Refining a nanobody against ribosomal protein bL21

The target is bacterial large ribosomal subunit protein bL21: MYAIIEAGGKQYKVSKDSVIDVEKLGCGPKDEITFDNVLLVANDNEVKIGAPFVLGAKVLAAVTRNFKGRKVLAFKFRRRKSSKSKKGHRQQLSRVKIKEIVLG

The starting binder is a nanobody of 126 residues: QVQLVESGGGLVQAGGSLRLSCAASGRTSSIFYMGWFRQAQGKEREFVATISRNDGRTYYTNSVKGRFTISRDDATNTVYLQMNSLKPEDTAIYYCAASNSYGSAGAYRPEFYNYWGQGTQVTVSS

The predicted pose of the binder on its target:
Amino acid sequence: MYAIIEAGGKQYKVSKDSVIDVEKLGCGPKDEITFDNVLLVANDNEVKIGAPFVLGAKVLAAVTRNFKGRKVLAFKFRRRKSSKSKKGHRQQLSRVKIKEIVLG
Amino acid sequence: QVQLVESGGGLVQAGGSLRLSCAASGRTSSIFYMGWFRQAQGKEREFVATISRNDGRTYYTNSVKGRFTISRDDATNTVYLQMNSLKPEDTAIYYCAASNSYGSAGAYRPEFYNYWGQGTQVTVSS
Repeated sequence: MYAIIEAGGKQYKVSKDSVIDVEKLGCGPKDEITFDNVLLVANDNEVKIGAPFVLGAKVLAAVTRNFKGRKVLAFKFRRRKSSKSKKGHRQQLSRVKIKEIVLG
Repeated sequence: QVQLVESGGGLVQAGGSLRLSCAASGRTSSIFYMGWFRQAQGKEREFVATISRNDGRTYYTNSVKGRFTISRDDATNTVYLQMNSLKPEDTAIYYCAASNSYGSAGAYRPEFYNYWGQGTQVTVSS
């Protein structure tokens, strides 16, 4: 069984025990959360497709870590062997482990 | 793990105003929605309003739009419902509710909410 969820404008294919990195959720490690924006749920026998969301479907998860991702620099700056340093922006992320996919 | 305490209910004449408060305590870091439901005598509990912590977006049932305003104080983990132009039909027990759900797909449904207060009575006399 897997689901496709939406978080932070991105989509993630998840199953039980999947680990994903999503945009910072604003909660701490060990917090339990629910992803309610479920676009699709699939198992061996059927696929439920949302319009746009599968109502009653939930994806239970636990936050394991909050961190800053790698610096993101414009590609053309990185290719110019420049002596100038450029301030990078690091995306703030939350790492979550999927505990359960629940159908309503 | 999360406790919700409502206050501000009471008796008011039609056309009047009340402000409900709900303070959340305990492990509130994963609470993404706080809102209000109500239950009139002999009726099912119905959605009133909710507010998202992350973007401040608000949602209202149609019968209260323009009259009720939900707001949140992040510093105190308190949500408020300002109820203006009250009607006898607004008479109900008002329940605070809180959710650890990140998305908003089901935010109008009671099943979306993990934690509930004990309720506060609002009575609007004609």

The site centers on the target's strand from Lys30 to Phe35, its flanking loops, and a neighboring stretch from Phe53 to Lys58. Of the nanobody's binding loops, CDR1 meets target Asp31, CDR2 reaches target Gly26, and CDR3 pairs backbone to backbone with target Thr34 before passing over target Asp36 and Asn37. Residues are numbered sequentially along each chain, without an antibody numbering scheme.

All structures and outcomes here are computed, and none has been confirmed by experiment. Each round mutates the running best, initially the starting nanobody.

Round 1 makes Asn100Arg in CDR3. The asparagine rests against target Ile33 and hydrogen bonds to target Thr34 and the backbone of target Glu32. Versus the running best, the variant is predicted to bind about equally well, and it is not kept. Arginine preserves the backbone pairing but trades the other contacts for packing and a salt bridge with target Glu32, apparently an even exchange.

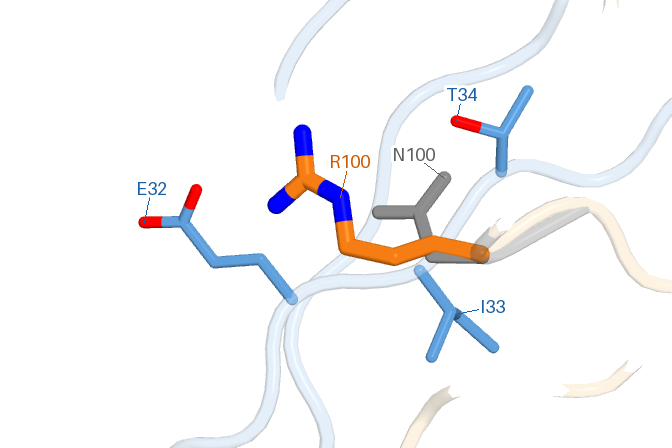
Asn100Arg, with the old side chain in gray, the new one in orange, and target Glu32, Ile33 and Thr34 in blue. Throughout, dashed lines are the polar contacts of just the one model drawn; some don't hold up in repeat predictions, and the text doesn't count them.

Round 2 combines Arg53Gln in CDR2 with Gly103Ser in CDR3. The arginine hydrogen bonds to the backbone of target Gly26, while the glycine grazes target Thr34, Asp36 and Asn37. Predicted binding goes down sharply. No reliable arrangement of the complex emerges, so there are no new contacts to inspect, and either mutation could be responsible.

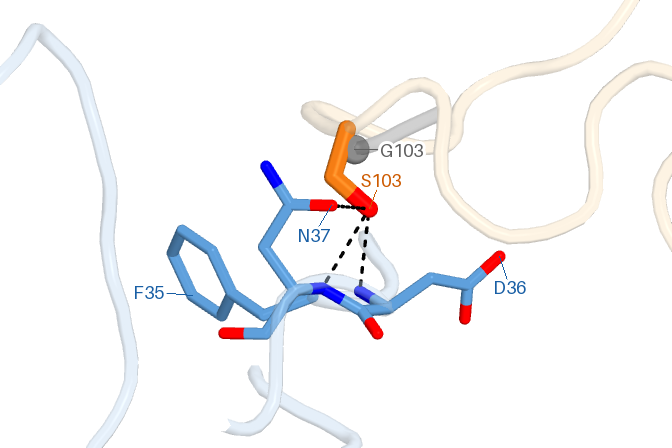
Gly103Ser beside target Phe35, Asp36 and Asn37.

Round 3 tries Asn100Leu, replacing the asparagine that lies along target Glu32, Ile33 and Thr34. The computed effect on binding is strongly detrimental, and the nanobody's placement becomes uncertain. Leucine is close to asparagine in size, but its side chain cannot hydrogen bond. Since arginine is tolerated, this position probably needs a polar group.

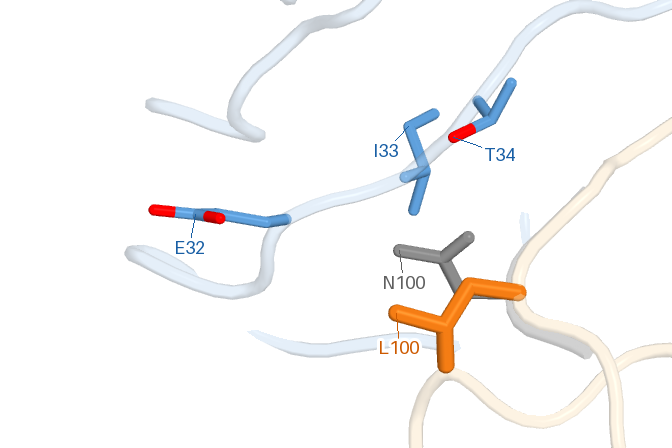
Asn100Leu beside target Glu32, Ile33 and Thr34.

Round 4 pairs Ser101Thr with Ala107Val, both in CDR3. The serine brushes target Thr34 and Asp36, and the alanine has no consistent contact. In this variant, the modelled bond with the target is stronger than in the running best, and both mutations are carried forward.

Threonine settles against target Thr34 and Asp36, while valine still finds no steady partner. Nearby, binder Ser104 gains a backbone hydrogen bond to target Asp36, although binder Asn100 loses its side-chain bond to target Thr34 and binder Ala105 its packing against target Asn37. Threonine's extra methyl may improve the fit, or valine may shape the loop; this round cannot separate them.

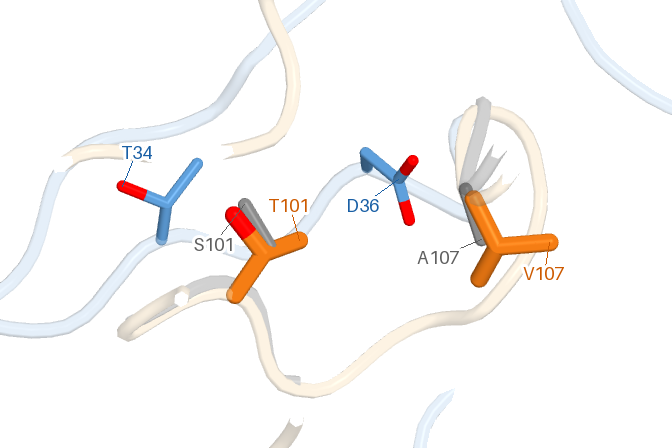
Ser101Thr and Ala107Val, with target Thr34 and Asp36.

Round 5 makes Ser29Arg in CDR1 and Phe112Asp in CDR3. The serine touches target Cys27 and hydrogen bonds to target Asp31, and the phenylalanine leans on target Asp36. Versus the running best, the pair is predicted to bind worse.

Both new residues form salt bridges, the arginine with target Asp31 and the aspartate with target Lys58. However, the aspartate also lies near the negative charge of target Asp36, and repulsion may outweigh those gains. Elsewhere, binder Gly103 gains a backbone hydrogen bond to target Asp36, while binder Arg53 releases target Gly26.

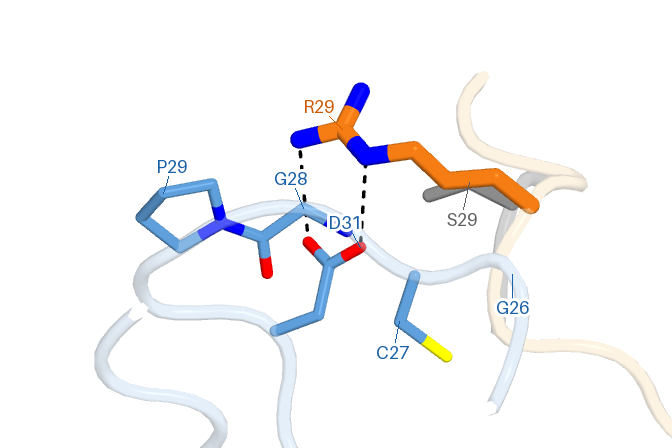
Ser29Arg beside target Gly26 through Pro29 and Asp31.

Round 6 combines Ser29Pro with Ser104Arg. The first serine contacts target Cys27 and Asp31, and the second, in CDR3, hydrogen bonds through its backbone to target Asp36 and Asn37. Computed binding falls steeply.

Proline retains only target Cys27, and arginine only target Asn37. Binder Ala105 loses its backbone bond to target Asn37, though binder Tyr102 gains a hydrogen bond to the backbone of target Gly8. Losing hydrogen bonds in both loops plausibly explains the drop.

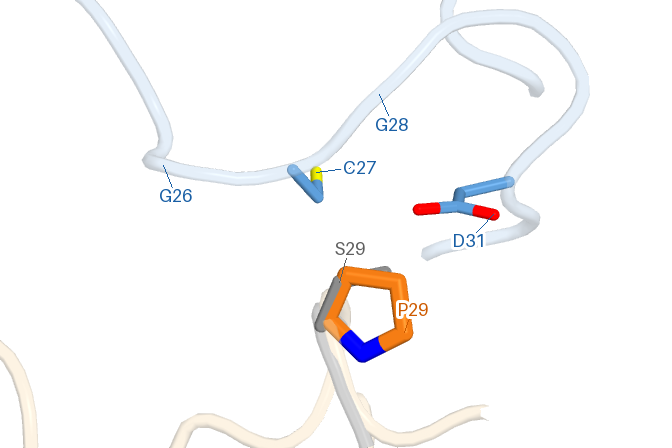
Ser29Pro beside target Gly26, Cys27, Gly28 and Asp31.

Round 7 makes Ser29Phe alone, replacing the same serine next to target Cys27 and Asp31. The predicted effect on binding is highly unfavorable. The ring lies against target Cys27 but offers no hydrogen bond to target Asp31, suggesting that nonpolar bulk is a poor substitute for a donor to this carboxylate.

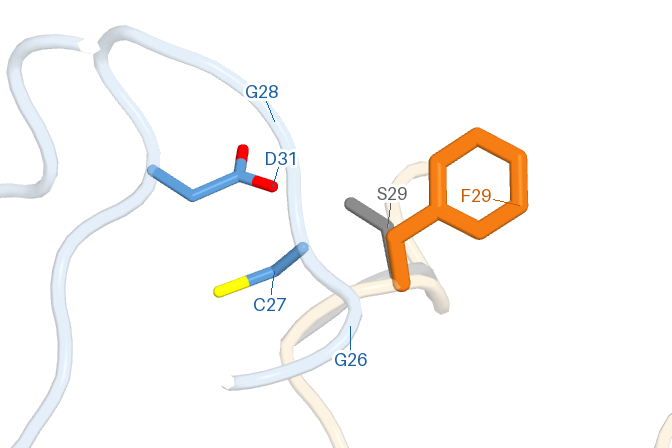
Ser29Phe beside target Gly26, Cys27, Gly28 and Asp31.

Round 8 pairs Gly103His with Ala105Lys in CDR3. The glycine skims target Asp36 and Asn37. The alanine bonds to both through its backbone and nestles against target Asp36 and Phe53. In this variant, the bond with the target is expected to be far weaker than in the running best. The complex cannot be modelled with confidence. Large side chains may crowd a stretch of loop that runs close to the target, though neither mutation is isolated.

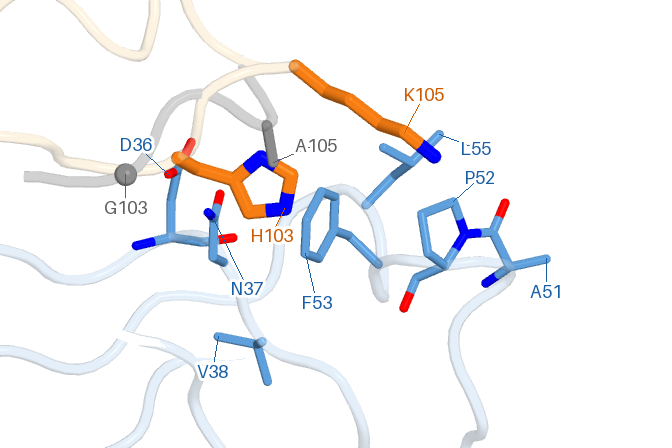
Ala105Lys and Gly103His laid onto the earlier design's pose, near target Asp36, Asn37, Phe53 and Leu55.

Round 9 tries Phe112Trp, enlarging the ring that rests on target Asp36. Versus the running best, the variant is predicted to bind worse. Tryptophan hydrogen bonds to target Asp36 and extends the packing to target Gly56 and Lys58, so the contacts do not explain the decline. Touching more of the target does not guarantee a better design.

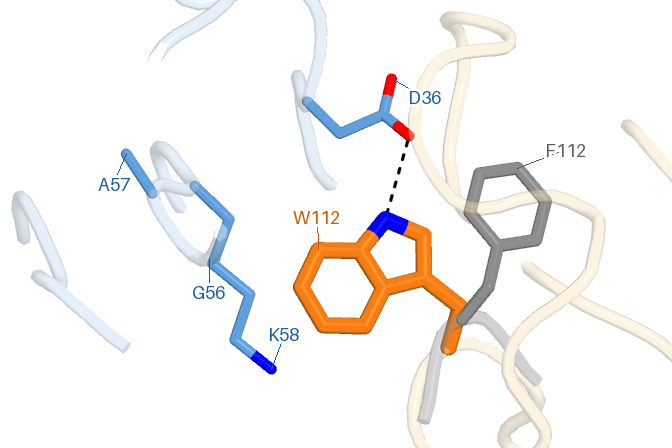
Phe112Trp beside target Asp36, Gly56, Ala57 and Lys58.

Round 10 makes Ser104Asn, where the serine's backbone hydrogen bonds to target Asp36 and Asn37. Predicted binding goes up, and this variant becomes the running best. Asparagine keeps those backbone bonds and adds a side-chain hydrogen bond to target Asn37. Its amide reaches farther than serine's hydroxyl, which likely lets it engage the target without disturbing the loop.

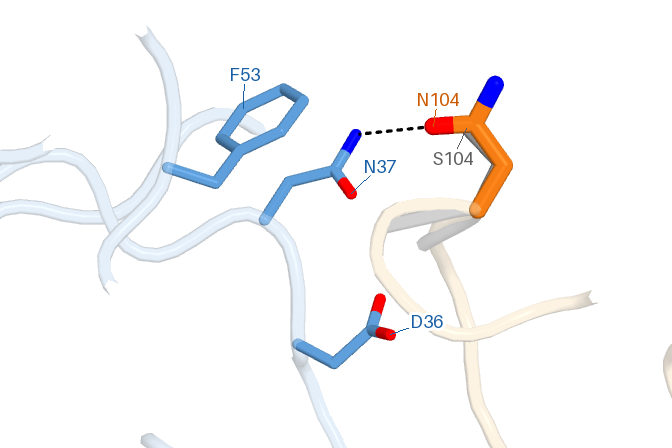
Ser104Asn beside target Asp36, Asn37 and Phe53.

Round 11 applies Asn100Arg to this new background, in which the asparagine hydrogen bonds to target Thr34 and the backbone of target Glu32. The computed effect on binding is roughly neutral, and asparagine stays. Backbone pairing with target Thr34 again survives, and a salt bridge to target Glu32 seems to compensate for the lost side-chain bonds.

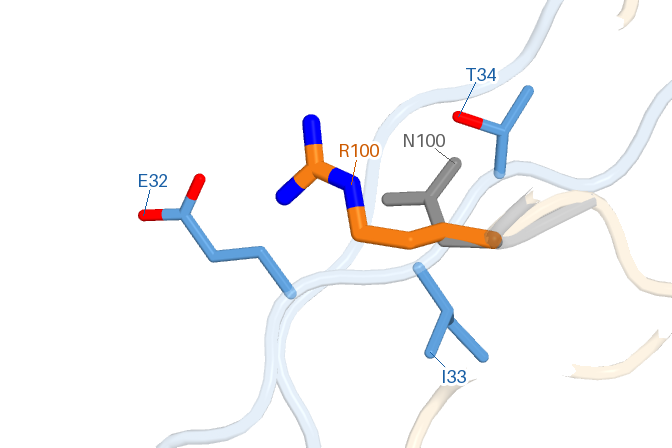
Asn100Arg beside target Glu32, Ile33 and Thr34.

Round 12 combines Ser30Val in CDR1 with Glu111Tyr in CDR3. The serine sits against target Asp31, and the glutamate's backbone hydrogen bonds to target Lys58. In this variant, the modelled bond with the target is about as strong as in the running best, and neither mutation is kept.

Both original contacts persist. Tyrosine adds packing against target Gly56 and Lys58 and a hydrogen bond to that glycine's backbone, but binder Arg53 loses its bond to target Gly26. The gains and the loss may cancel.

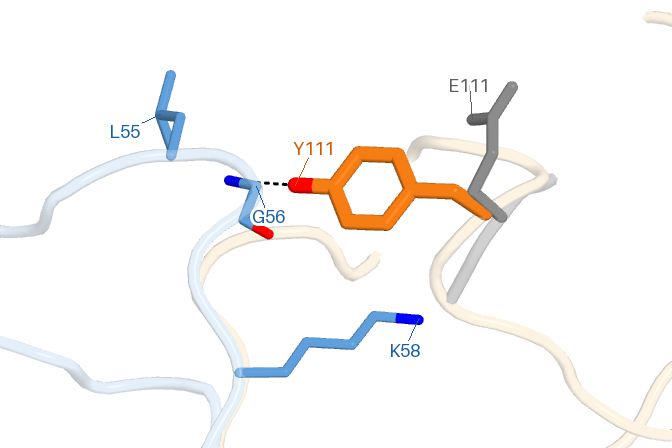
Glu111Tyr beside target Leu55, Gly56 and Lys58.

Round 13 makes Ser29Arg alone, replacing the serine that touches target Cys27 and hydrogen bonds to target Asp31. Versus the running best, it is predicted to bind about equally well, so serine remains.

Arginine lies along target Cys27 and Gly28 and forms a salt bridge with target Asp31, consistent with this position needing a partner for the carboxylate. The result also points to Phe112Asp as the likelier liability in round 5, although the background has since changed.

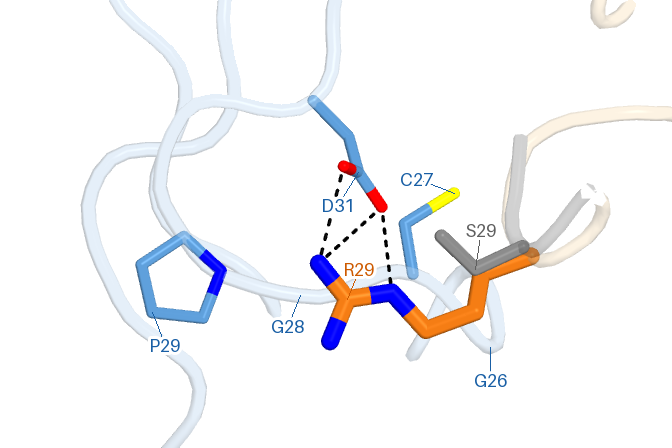
Ser29Arg beside target Gly26 through Pro29 and Asp31.

Round 14 pairs Thr101Ser, a return to the starting residue, with Phe112Tyr. The threonine contacts target Thr34 and Asp36, and the phenylalanine only the latter. Computed binding rises, and both mutations pass into the running best.

Both new residues stay against target Asp36. Tyrosine also spreads over target Gly56, Ala57 and Lys58, hydrogen bonding to the backbone of the glycine and alanine. A backbone bond to target Asp36 shifts from binder Asn104 to binder Gly103, and binder Arg53 loses a bond to the backbone of target Leu25. Anchoring by the tyrosine hydroxyl is a plausible explanation, but the restored serine may contribute.

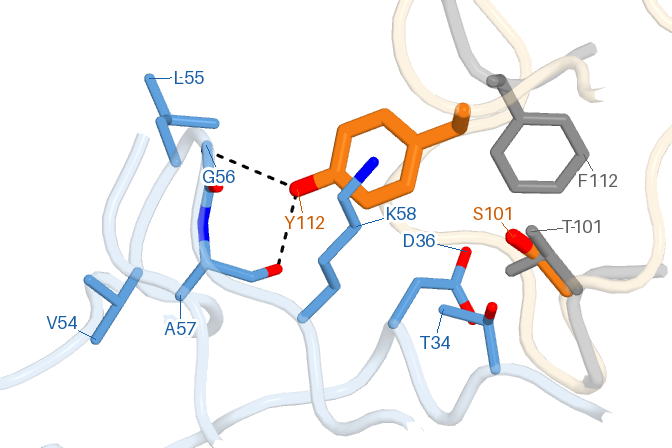
Phe112Tyr and Thr101Ser, with target Thr34, Asp36 and Val54 through Lys58.

Round 15 makes Arg27Gly and Ser29Phe in CDR1. The arginine hydrogen bonds to the backbone of target Pro29 and Lys30 and forms a salt bridge with target Asp31, which also accepts a hydrogen bond from the serine. The predicted effect on binding is detrimental.

Glycine makes no lasting contact, and phenylalanine touches only target Cys27, so losing the polar grip on target Asp31 is the likely cost. The contacts do not explain why the drop is milder than with Ser29Phe alone on an earlier background.

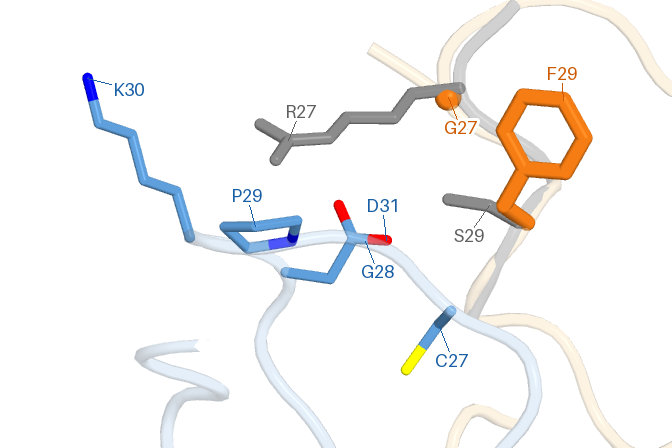
Ser29Phe and Arg27Gly beside target Cys27 through Asp31.

Round 16 combines Ser30Asp with Gly103Ala. The serine rests on target Asp31, and the glycine's backbone now hydrogen bonds to target Asp36. In this variant, the computed bond with the target is much weaker than in the running best, and no dependable binding geometry appears. The new aspartate may repel target Asp31, and even a methyl group may crowd or stiffen the loop at binder position 103.

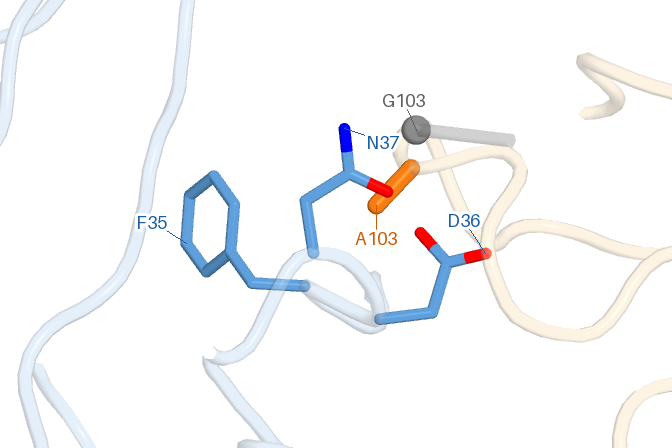
Gly103Ala laid onto the earlier design's pose, near target Phe35, Asp36 and Asn37.

Round 17 pairs Gly103Ile with Tyr112Glu. The glycine bonds to target Asp36, and the tyrosine spans that residue and target Gly56 through Lys58. Versus the running best, the pair is predicted to bind far worse. The nanobody's position is too uncertain for contacts to be read. Isoleucine may distort the loop, while glutamate removes the ring and could bring negative charge near target Asp36.

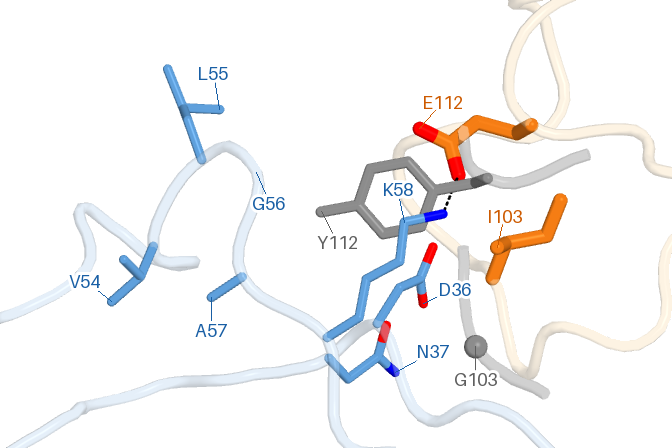
Tyr112Glu and Gly103Ile, with target Asp36, Asn37 and Val54 through Lys58.

Round 18 makes Glu111Leu and Tyr112Pro. The glutamate's backbone bonds to target Lys58, and the tyrosine covers target Asp36 and Gly56 through Lys58. Predicted binding goes down by a wide margin.

Neither new residue holds a steady contact. Binder Gly103 and Ala105 lose their backbone bonds to target Asp36, and binder Arg27 its packing against target Asp31, although new hydrogen bonds join binder Arg53 to target Leu25 and binder Tyr102 to target Asp36. Proline restricts backbone geometry and may reshape CDR3, but leucine's share is unknown.

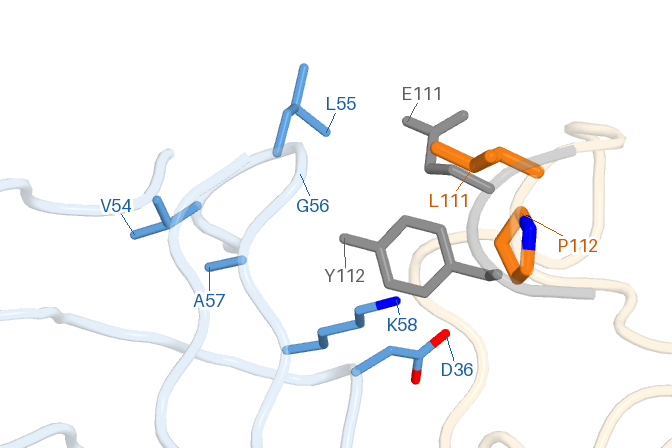
Tyr112Pro and Glu111Leu beside target Asp36 and Val54 through Lys58.

The overall best design is the one from round 14: QVQLVESGGGLVQAGGSLRLSCAASGRTSSIFYMGWFRQAQGKEREFVATISRNDGRTYYTNSVKGRFTISRDDATNTVYLQMNSLKPEDTAIYYCAASNSYGNAGVYRPEYYNYWGQGTQVTVSS

It differs from the start by Ser104Asn, Ala107Val and Phe112Tyr, with position 101 back at serine. Its interface is modelled with confidence, and it is predicted to bind far better than the starting nanobody.

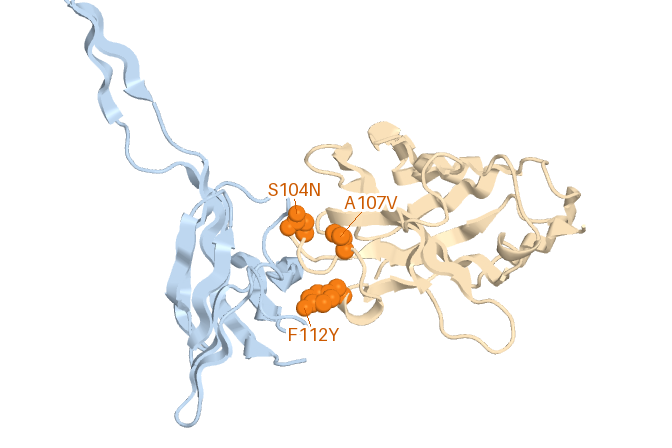
The whole final complex, with the target in pale blue, the binder in pale orange, and the side chains of Ser104Asn, Ala107Val and Phe112Tyr as orange spheres.

Around target Asp31, the predictions favor hydrogen bond donors and positive charge: arginine at binder position 27, and serine or arginine at 29. Along the target strand, they favor a polar residue at binder position 100, either asparagine or arginine, with its backbone paired to target Thr34. Binder Phe32 and Tyr102 supply aromatic packing around target Leu25, though neither is tested by mutation.

Over target Asp36 and Asn37, the predictions favor a compact loop that bonds through its backbone, with serine or threonine at binder position 101, glycine at 103, alanine at 105, and an asparagine at 104 that adds a side-chain bond. At binder position 112, they favor tyrosine, which can rest on target Asp36 while bonding to the backbone of target Gly56 and Ala57.

The changes to avoid are nonpolar residues at binder positions 29 and 100 and tryptophan at 112. On the less certain evidence of paired mutations, the predictions also disfavor replacing binder Gly103, placing long basic side chains at 104 or 105, putting proline at 112, and setting acidic groups beside target Asp31 or Asp36.